User: My target is a DUF2493 domain-containing protein from a marine sediment metagenome: MKVGFTGTRQGMTDVQCARLELALKELGATEFHHGDCIGADFQAALIVQGMEGIKIVCHPPENPKFRANVPLRPGDTIFPTRHYIERNHDIVDACEHLLVAPLYNAETQRSGTWATYRYAVSRKLPITIIKR

My starting nanobody is: QVQLVESGGGLVQAGGSLRLSCAASGSIGSFNVKGWYRQAPGKERELVAAIFSFGIAIYADSVKGRFTISRDNAKNTVYLQMNSLKPEDTAVYYCNFVSWNVDGGDPGNYDYWGKGTPVTVSS

The two are predicted to dock like this:
């Protein structure tokens, strides 16, 4: 299963990290798509690198200041940088399921993570919210 | 500025053990992730182990059950205990400290690397 991920630059809690790993196992993930951003993307990429059989696909941000630059393994891929909105849509459009690790459990209007969630809803993509 | 210094590398026979240390010096804030990477000649740098600020440890599949990452926050030090060493563990080992959520500061990736400590495992 191709699984997309969105989370915040503040990062995940220990509970969210454990729930992410479990969700990827239960979904039978074979590809993991992330934004190569500091915070949650960095943590998620490290978690996936500690798992077997999951290819990582990086969709990096245009602003190099926020780019995590997670070292790639053989067989992992990286796309060219794109504007952050278009990059987030690419992640949703490439995947069969979206994992959302928000800073707060309640949806907010000025959150890039929740904006990606709303786009996935509009595309009728299955979503799992990784609660704090 | 933060500087990372690795120690504890060297030559060891297969089946042996080494303990790597990485000490941070300078003006030090909190770090979100501390980790160990390795690079063998002609290969890409790869994750060995990482520990999150919350104490969760992540290991590459090739080292699970043999290596243990630990930390001493009072000394700003991270350790890698390497047991049951194999020739394929031969590499230069680098420590890496990462911070991204600086309080009141400019958001960004604050990524620090040590210079590396070589490890050679002979058969």
């Amino acid at each position: 299963m191709k699984v997309g991920f969105t989370g915040t630059r503040q990062g995940m809690t220990d509970v969210q990290c454990a729930r992410l790993e479990l969700a990827l196992k239960e979904l039978g993930a074979t590809e993991f798509h992330h934004g190569d951003c500091i915070g949650a993307d960095f943590q998620a990429a490290l978690i996936v690198q500690g798992m077997e059989g999951i290819k990582i696909v990086c969709h990096p941000p245009e602003n190099p200041k926020f780019r995590a630059n997670v070292p790639l393994r053989p067989g992992d891929t990286i796309f060219p940088t794109r504007h952050y909105i278009e990059r987030n849509h690419d992640i949703v459009d490439a995947c069969e399921h979206l994992l959302v690790a928000p800073l707060y459990n309640a949806e907010t209007q000025r959150s890039g993570t929740w904006a990606t969630y709303r786009y996935a809803v509009s595309r009728k993509l299955p979503i799992t919210i990784i609660k704090r | 500025q933060v500087q990372l210094v690795e120690s504890g590398g060297g030559l060891v026979q297969a089946g042996g053990s080494l303990r790597l240390s990485c000490a941070a010096s300078g003006s030090i804030g909190s770090f979100n992730v501390k980790g160990w990477y390795r690079q063998a000649p002609g290969k890409e740098r790869e994750l060995v182990a990482a520990i999150f600020s919350f104490g969760i440890a992540i290991y590459a599949d090739s080292v699970k059950g043999r290596f243990t990452i630990s930390r001493d926050n009072a000394k700003n030090t991270v350790y890698l205990q390497m047991n049951s060493l194999k020739p394929e563990d031969t590499a230069v080992y680098y420590c890496n400290f990462v911070s991204w959520n600086v309080d009141g500061g400019d958001p960004g990736n604050y990524d620090y690397w040590g210079k590396g400590t070589p490890v050679t495992v002979s058969s």

How does it sit?

Reply: Numbered sequentially, not by an antibody scheme, the binder's CDR2 residues F52, F54, I56 and I58 lie against target helices around D14, C17 and I47. Binder V33, V98 and W100 gather around target F42, and CDR3 reaches the target loop containing K65. All structures and binding outcomes here are computed predictions, not measurements.

User: What about mutating the binder from I to Y at position 56 and N to Y at position 109?

Reply: I56 touches target D14, while N109 meets I38 and hydrogen-bonds to the K65 loop's backbone. This candidate is predicted to improve binding and becomes the reference, the design to build on. Y56 contacts target C17, A18 and I47 and hydrogen-bonds to E21; Y109 covers I38, F42, A68 and N69. Either ring may help by burying more surface.

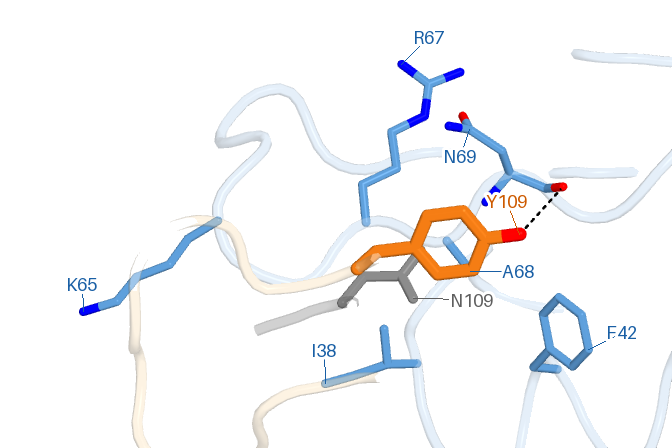
N to Y at position 109, old side chain gray and new orange, with target residues including I38, F42 and A68 in blue. Dashes in these pictures mark polar contacts in a single prediction; a bond that most other predictions lack is treated as absent in the text.

User: W to F at position 100, with N to F at position 101?

Reply: W100 rests on target I38, G39 and F42; N101 grazes I38 and F66. The pair is predicted to impair binding greatly. F100 keeps the same partners, F101 finds no stable one, and binder V102 leaves target R9. The smaller ring at 100 may fit less snugly.

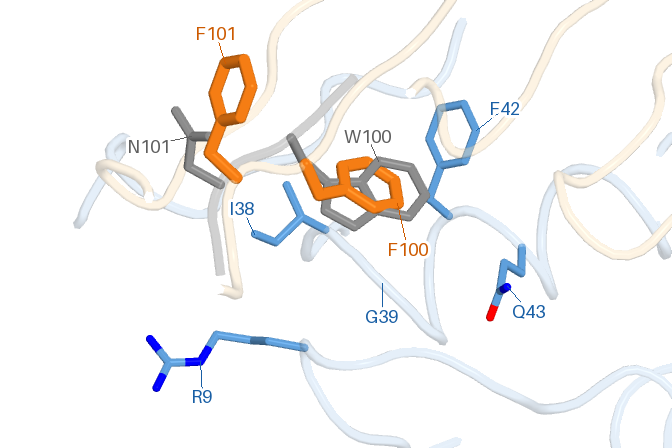
W to F at position 100 and N to F at position 101, with target I38, G39 and F42.

User: F to G at position 52, with W to F at position 100?

Reply: F52 lies against target C17, Q43 and I47, and W100 against the F42 patch. Predicted binding is severely impaired. No reliable placement emerges, perhaps because both aromatic anchors are cut back together.

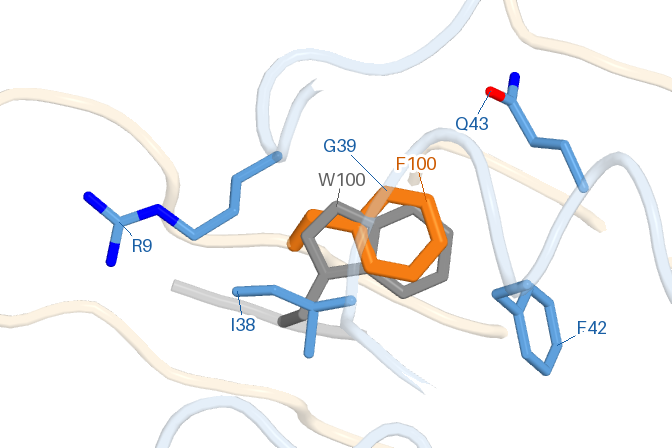
W to F at position 100, with target I38 and F42.

User: F to Y at position 54, with D to Y at position 103?

Reply: F54 covers target T13, D14 and C17; D103 has no lasting partner. These mutations are predicted to impair binding sharply. Y54 retains only D14, and Y103 skims target Q10, so the extra bulk seems poorly used.

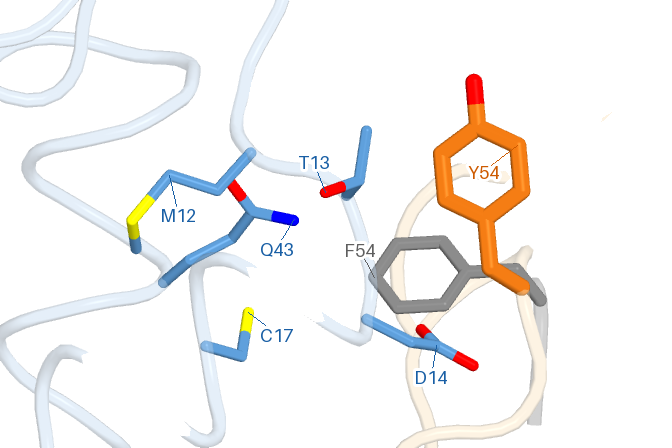
F to Y at position 54, with target T13, D14 and C17.

User: F to W at position 54, with D to T at position 103?

Reply: Starting from those same contacts, this candidate is predicted to impair binding. W54 only brushes target M12, D14 and Q43, and T103 stays free. The larger ring probably fits badly.

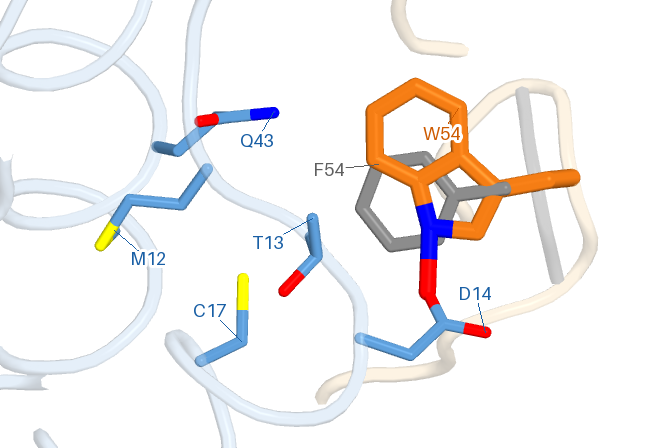
F to W at position 54, with target M12, D14 and Q43.

User: Y to M at position 56, with G to A at position 104?

Reply: Y56 spans target C17, A18, E21 and I47; G104 grazes K65 and F66. Predicted binding is essentially unchanged, so the reference stays. M56 keeps only I47 and A104 has no steady partner, but binder W100 gains target R9 and Q43, possibly compensating.

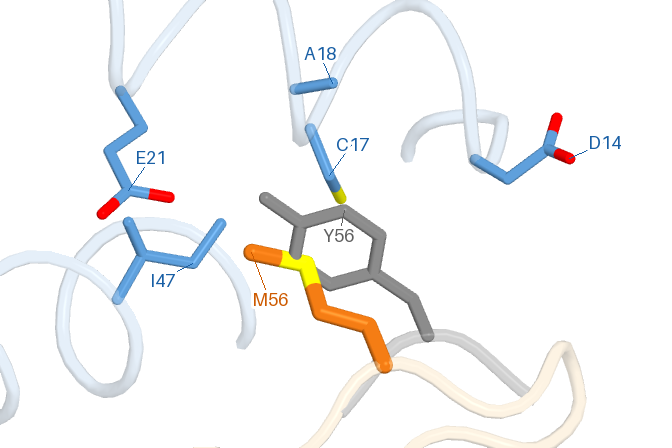
Y to M at position 56, with target E21 and I47.

User: V to K at position 33, with Y to L at position 109?

Reply: Both original residues touch target F42, and Y109 also meets I38, A68 and N69. A large impairment of binding is predicted. The nanobody sits differently, with K33 disengaged and L109 on target P71. A charge beside nonpolar F42 is a plausible cause, though not isolated.

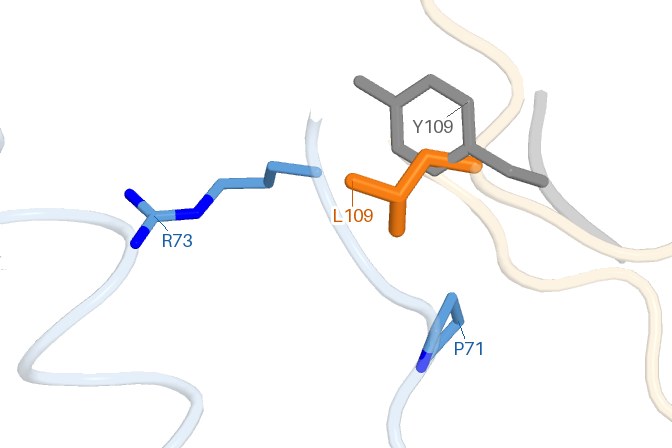
Y to L at position 109, the old binder overlaid on the new pose, with target P71 and R73.

User: I to R at position 58?

Reply: I58 leans on target L46 and I47. Arginine is predicted to impair binding greatly. It keeps I47 and forms a salt bridge with target E21, but loses L46. The bridge may not repay placing a long, charged side chain on a hydrophobic surface.

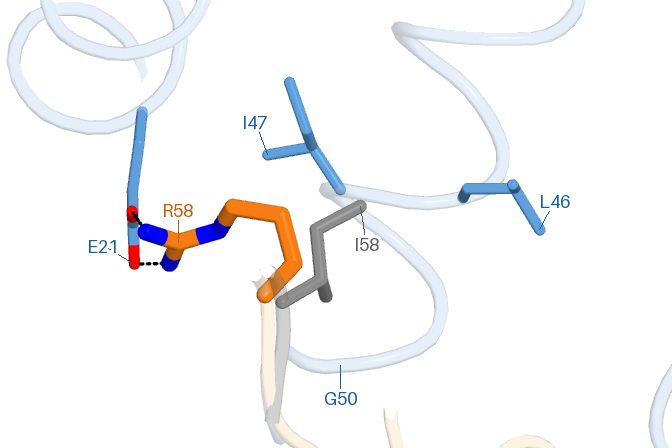
I to R at position 58, with target E21, L46 and I47.

User: Y to A at position 56?

Reply: Y56 contacts target C17, A18 and I47 and bonds to E21. Here predicted binding is strongly impaired. Alanine holds none of these, suggesting that this position needs enough length to reach the helices, as methionine has.

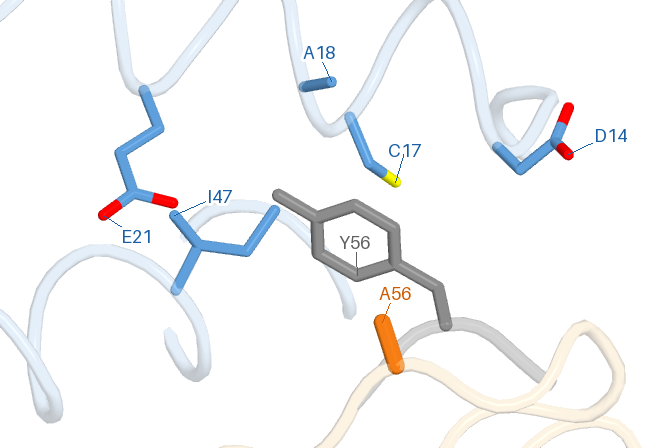
Y to A at position 56, with target C17, E21 and I47.

User: F to I at position 52, with V to L at position 98?

Reply: F52 meets target C17, Q43 and I47; V98 meets F42. Together the mutations are predicted to impair binding. Both keep their partners, and CDR2 gains hydrogen bonds to target D14 and Q43. However, binder V33, Y37 and E44 lose contacts, which may outweigh the gains.

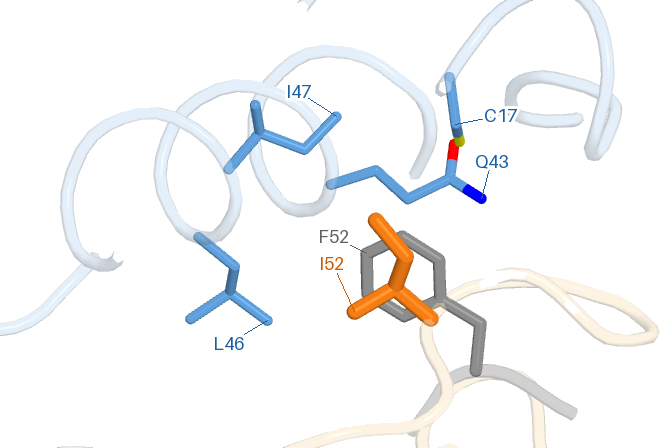
F to I at position 52, with target C17, Q43 and I47.

User: A to S at position 50, with G to I at position 104?

Reply: A50 lightly touches target L46, as G104 does K65 and F66. The prediction is heavily impaired binding. S50 still grazes L46 and I104 has no stable partner; the contacts do not explain so large a loss.

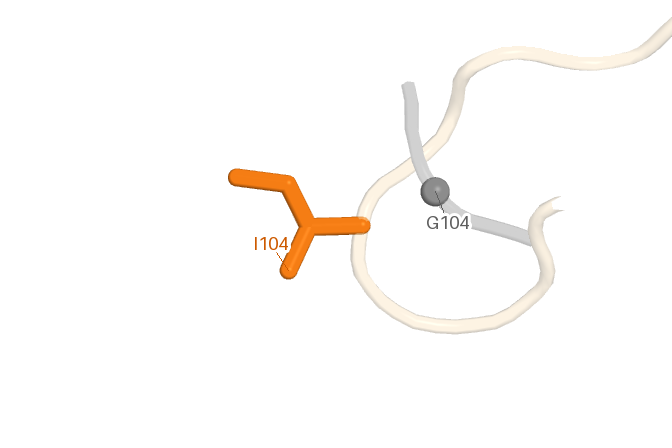
G to I at position 104, the old binder overlaid on the new pose, with no target residue near enough to draw.

User: F to P at position 54?

Reply: F54 sits on target T13, D14 and C17. Proline leaves predicted binding about level and is not kept. It touches only D14, which also gains a bond to binder Y56's backbone. The aromatic ring appears dispensable.

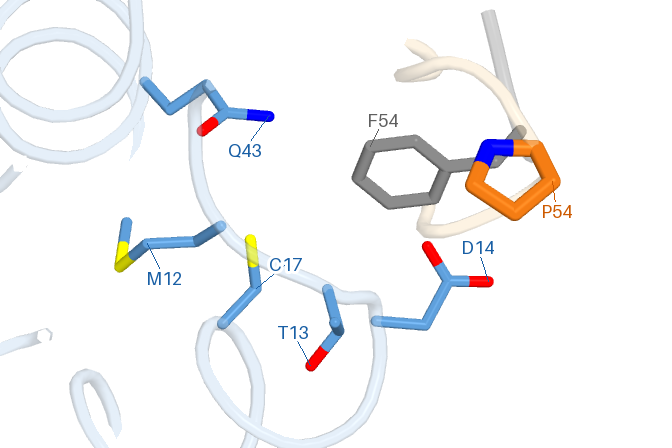
F to P at position 54, with target T13, D14 and C17.

User: F to N at position 54?

Reply: Replacing the same ring over target T13, D14 and C17 is predicted to improve binding, making this the reference. N54 keeps T13 and D14 and hydrogen-bonds to target M12's backbone. A compact amide probably suits this polar edge.

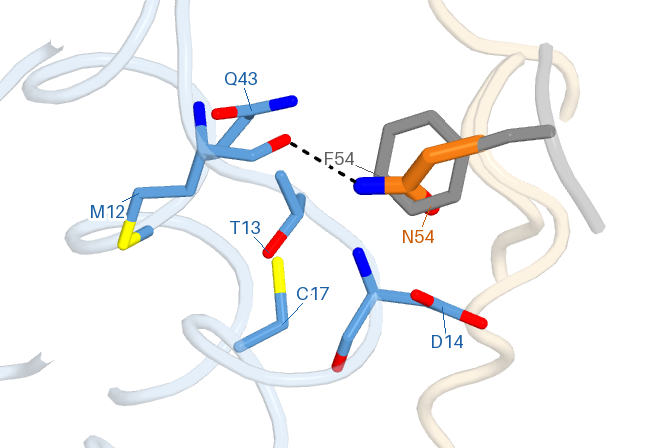
F to N at position 54, with target M12, T13 and D14.

User: N to H at position 54, with W to M at position 100?

Reply: N54 bonds to target M12; W100 covers I38, G39 and F42. This candidate is predicted to impair binding. H54 preserves asparagine's contacts while M100 loses G39, which hints that tryptophan's broad face matters, though either mutation could be responsible.

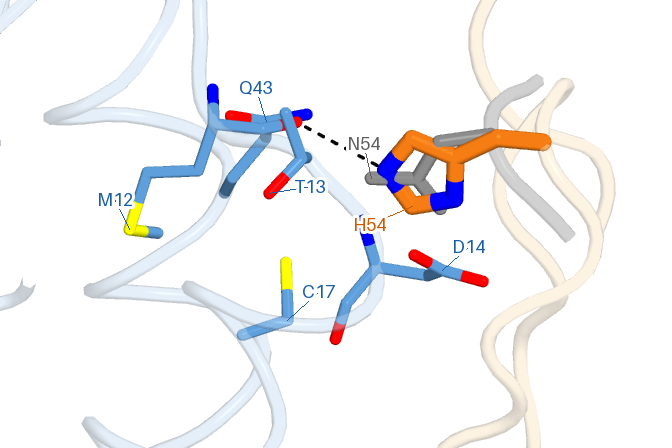
N to H at position 54, with target M12, T13 and D14.

User: I to P at position 58, with Y to A at position 109?

Reply: I58 touches target L46 and I47; Y109 touches I38, F42 and A68. The pair is predicted to improve binding and becomes the reference. P58 keeps just I47 and A109 just A68, but binder G105 and G108 gain backbone hydrogen bonds to target K65 and P64. CDR3 may settle closer, though neither mutation can be credited alone.

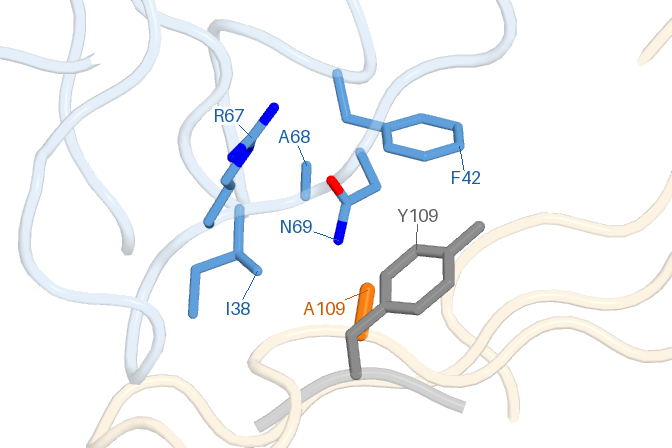
Y to A at position 109, with target I38, F42 and A68.

User: N to S at position 54?

Reply: N54 bonds to target M12 and rests on T13 and D14. Serine is predicted to impair binding. It hydrogen-bonds to D14 instead, probably being too short to reach M12's backbone.

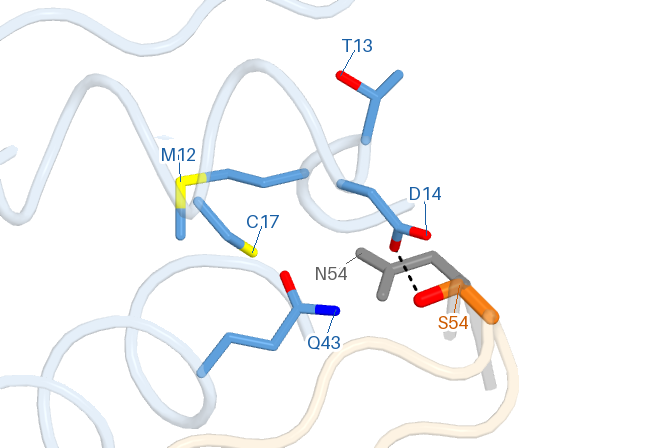
N to S at position 54, with target M12 and D14.

User: Which design is best overall, and what does this target want?

Reply: The best carries N54, Y56, P58 and A109 and is predicted to bind far better than the start: QVQLVESGGGLVQAGGSLRLSCAASGSIGSFNVKGWYRQAPGKERELVAAIFSNGYAPYADSVKGRFTISRDNAKNTVYLQMNSLKPEDTAVYYCNFVSWNVDGGDPGAYDYWGKGTPVTVSS

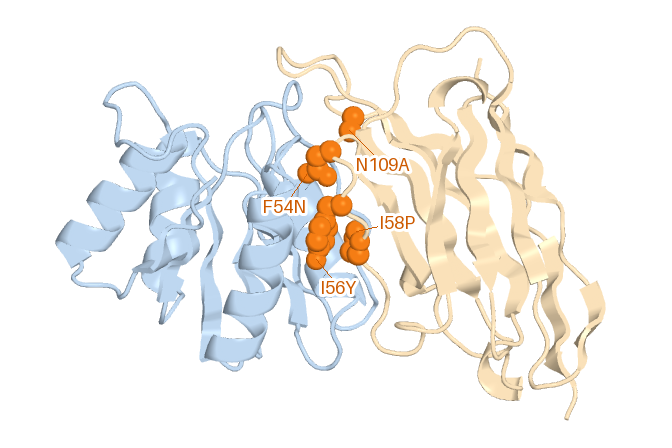
The final complex, target pale blue and binder pale orange, with side chains that differ from the start as orange spheres.

Its interface is confidently modelled. The predictions favor a hydrophobic core, with binder F52 against target C17, L46 and I47, and binder V33, V98 and W100 around target F42, although these positions change only in paired mutations. They also favor an amide at 54 reaching target M12's backbone, a long side chain such as tyrosine at 56, and proline at 58 together with alanine at 109.

They argue against shrinking binder F52 or W100, truncating Y56 to alanine, putting rings larger than phenylalanine at 54, and placing positive charges at 33 or 58.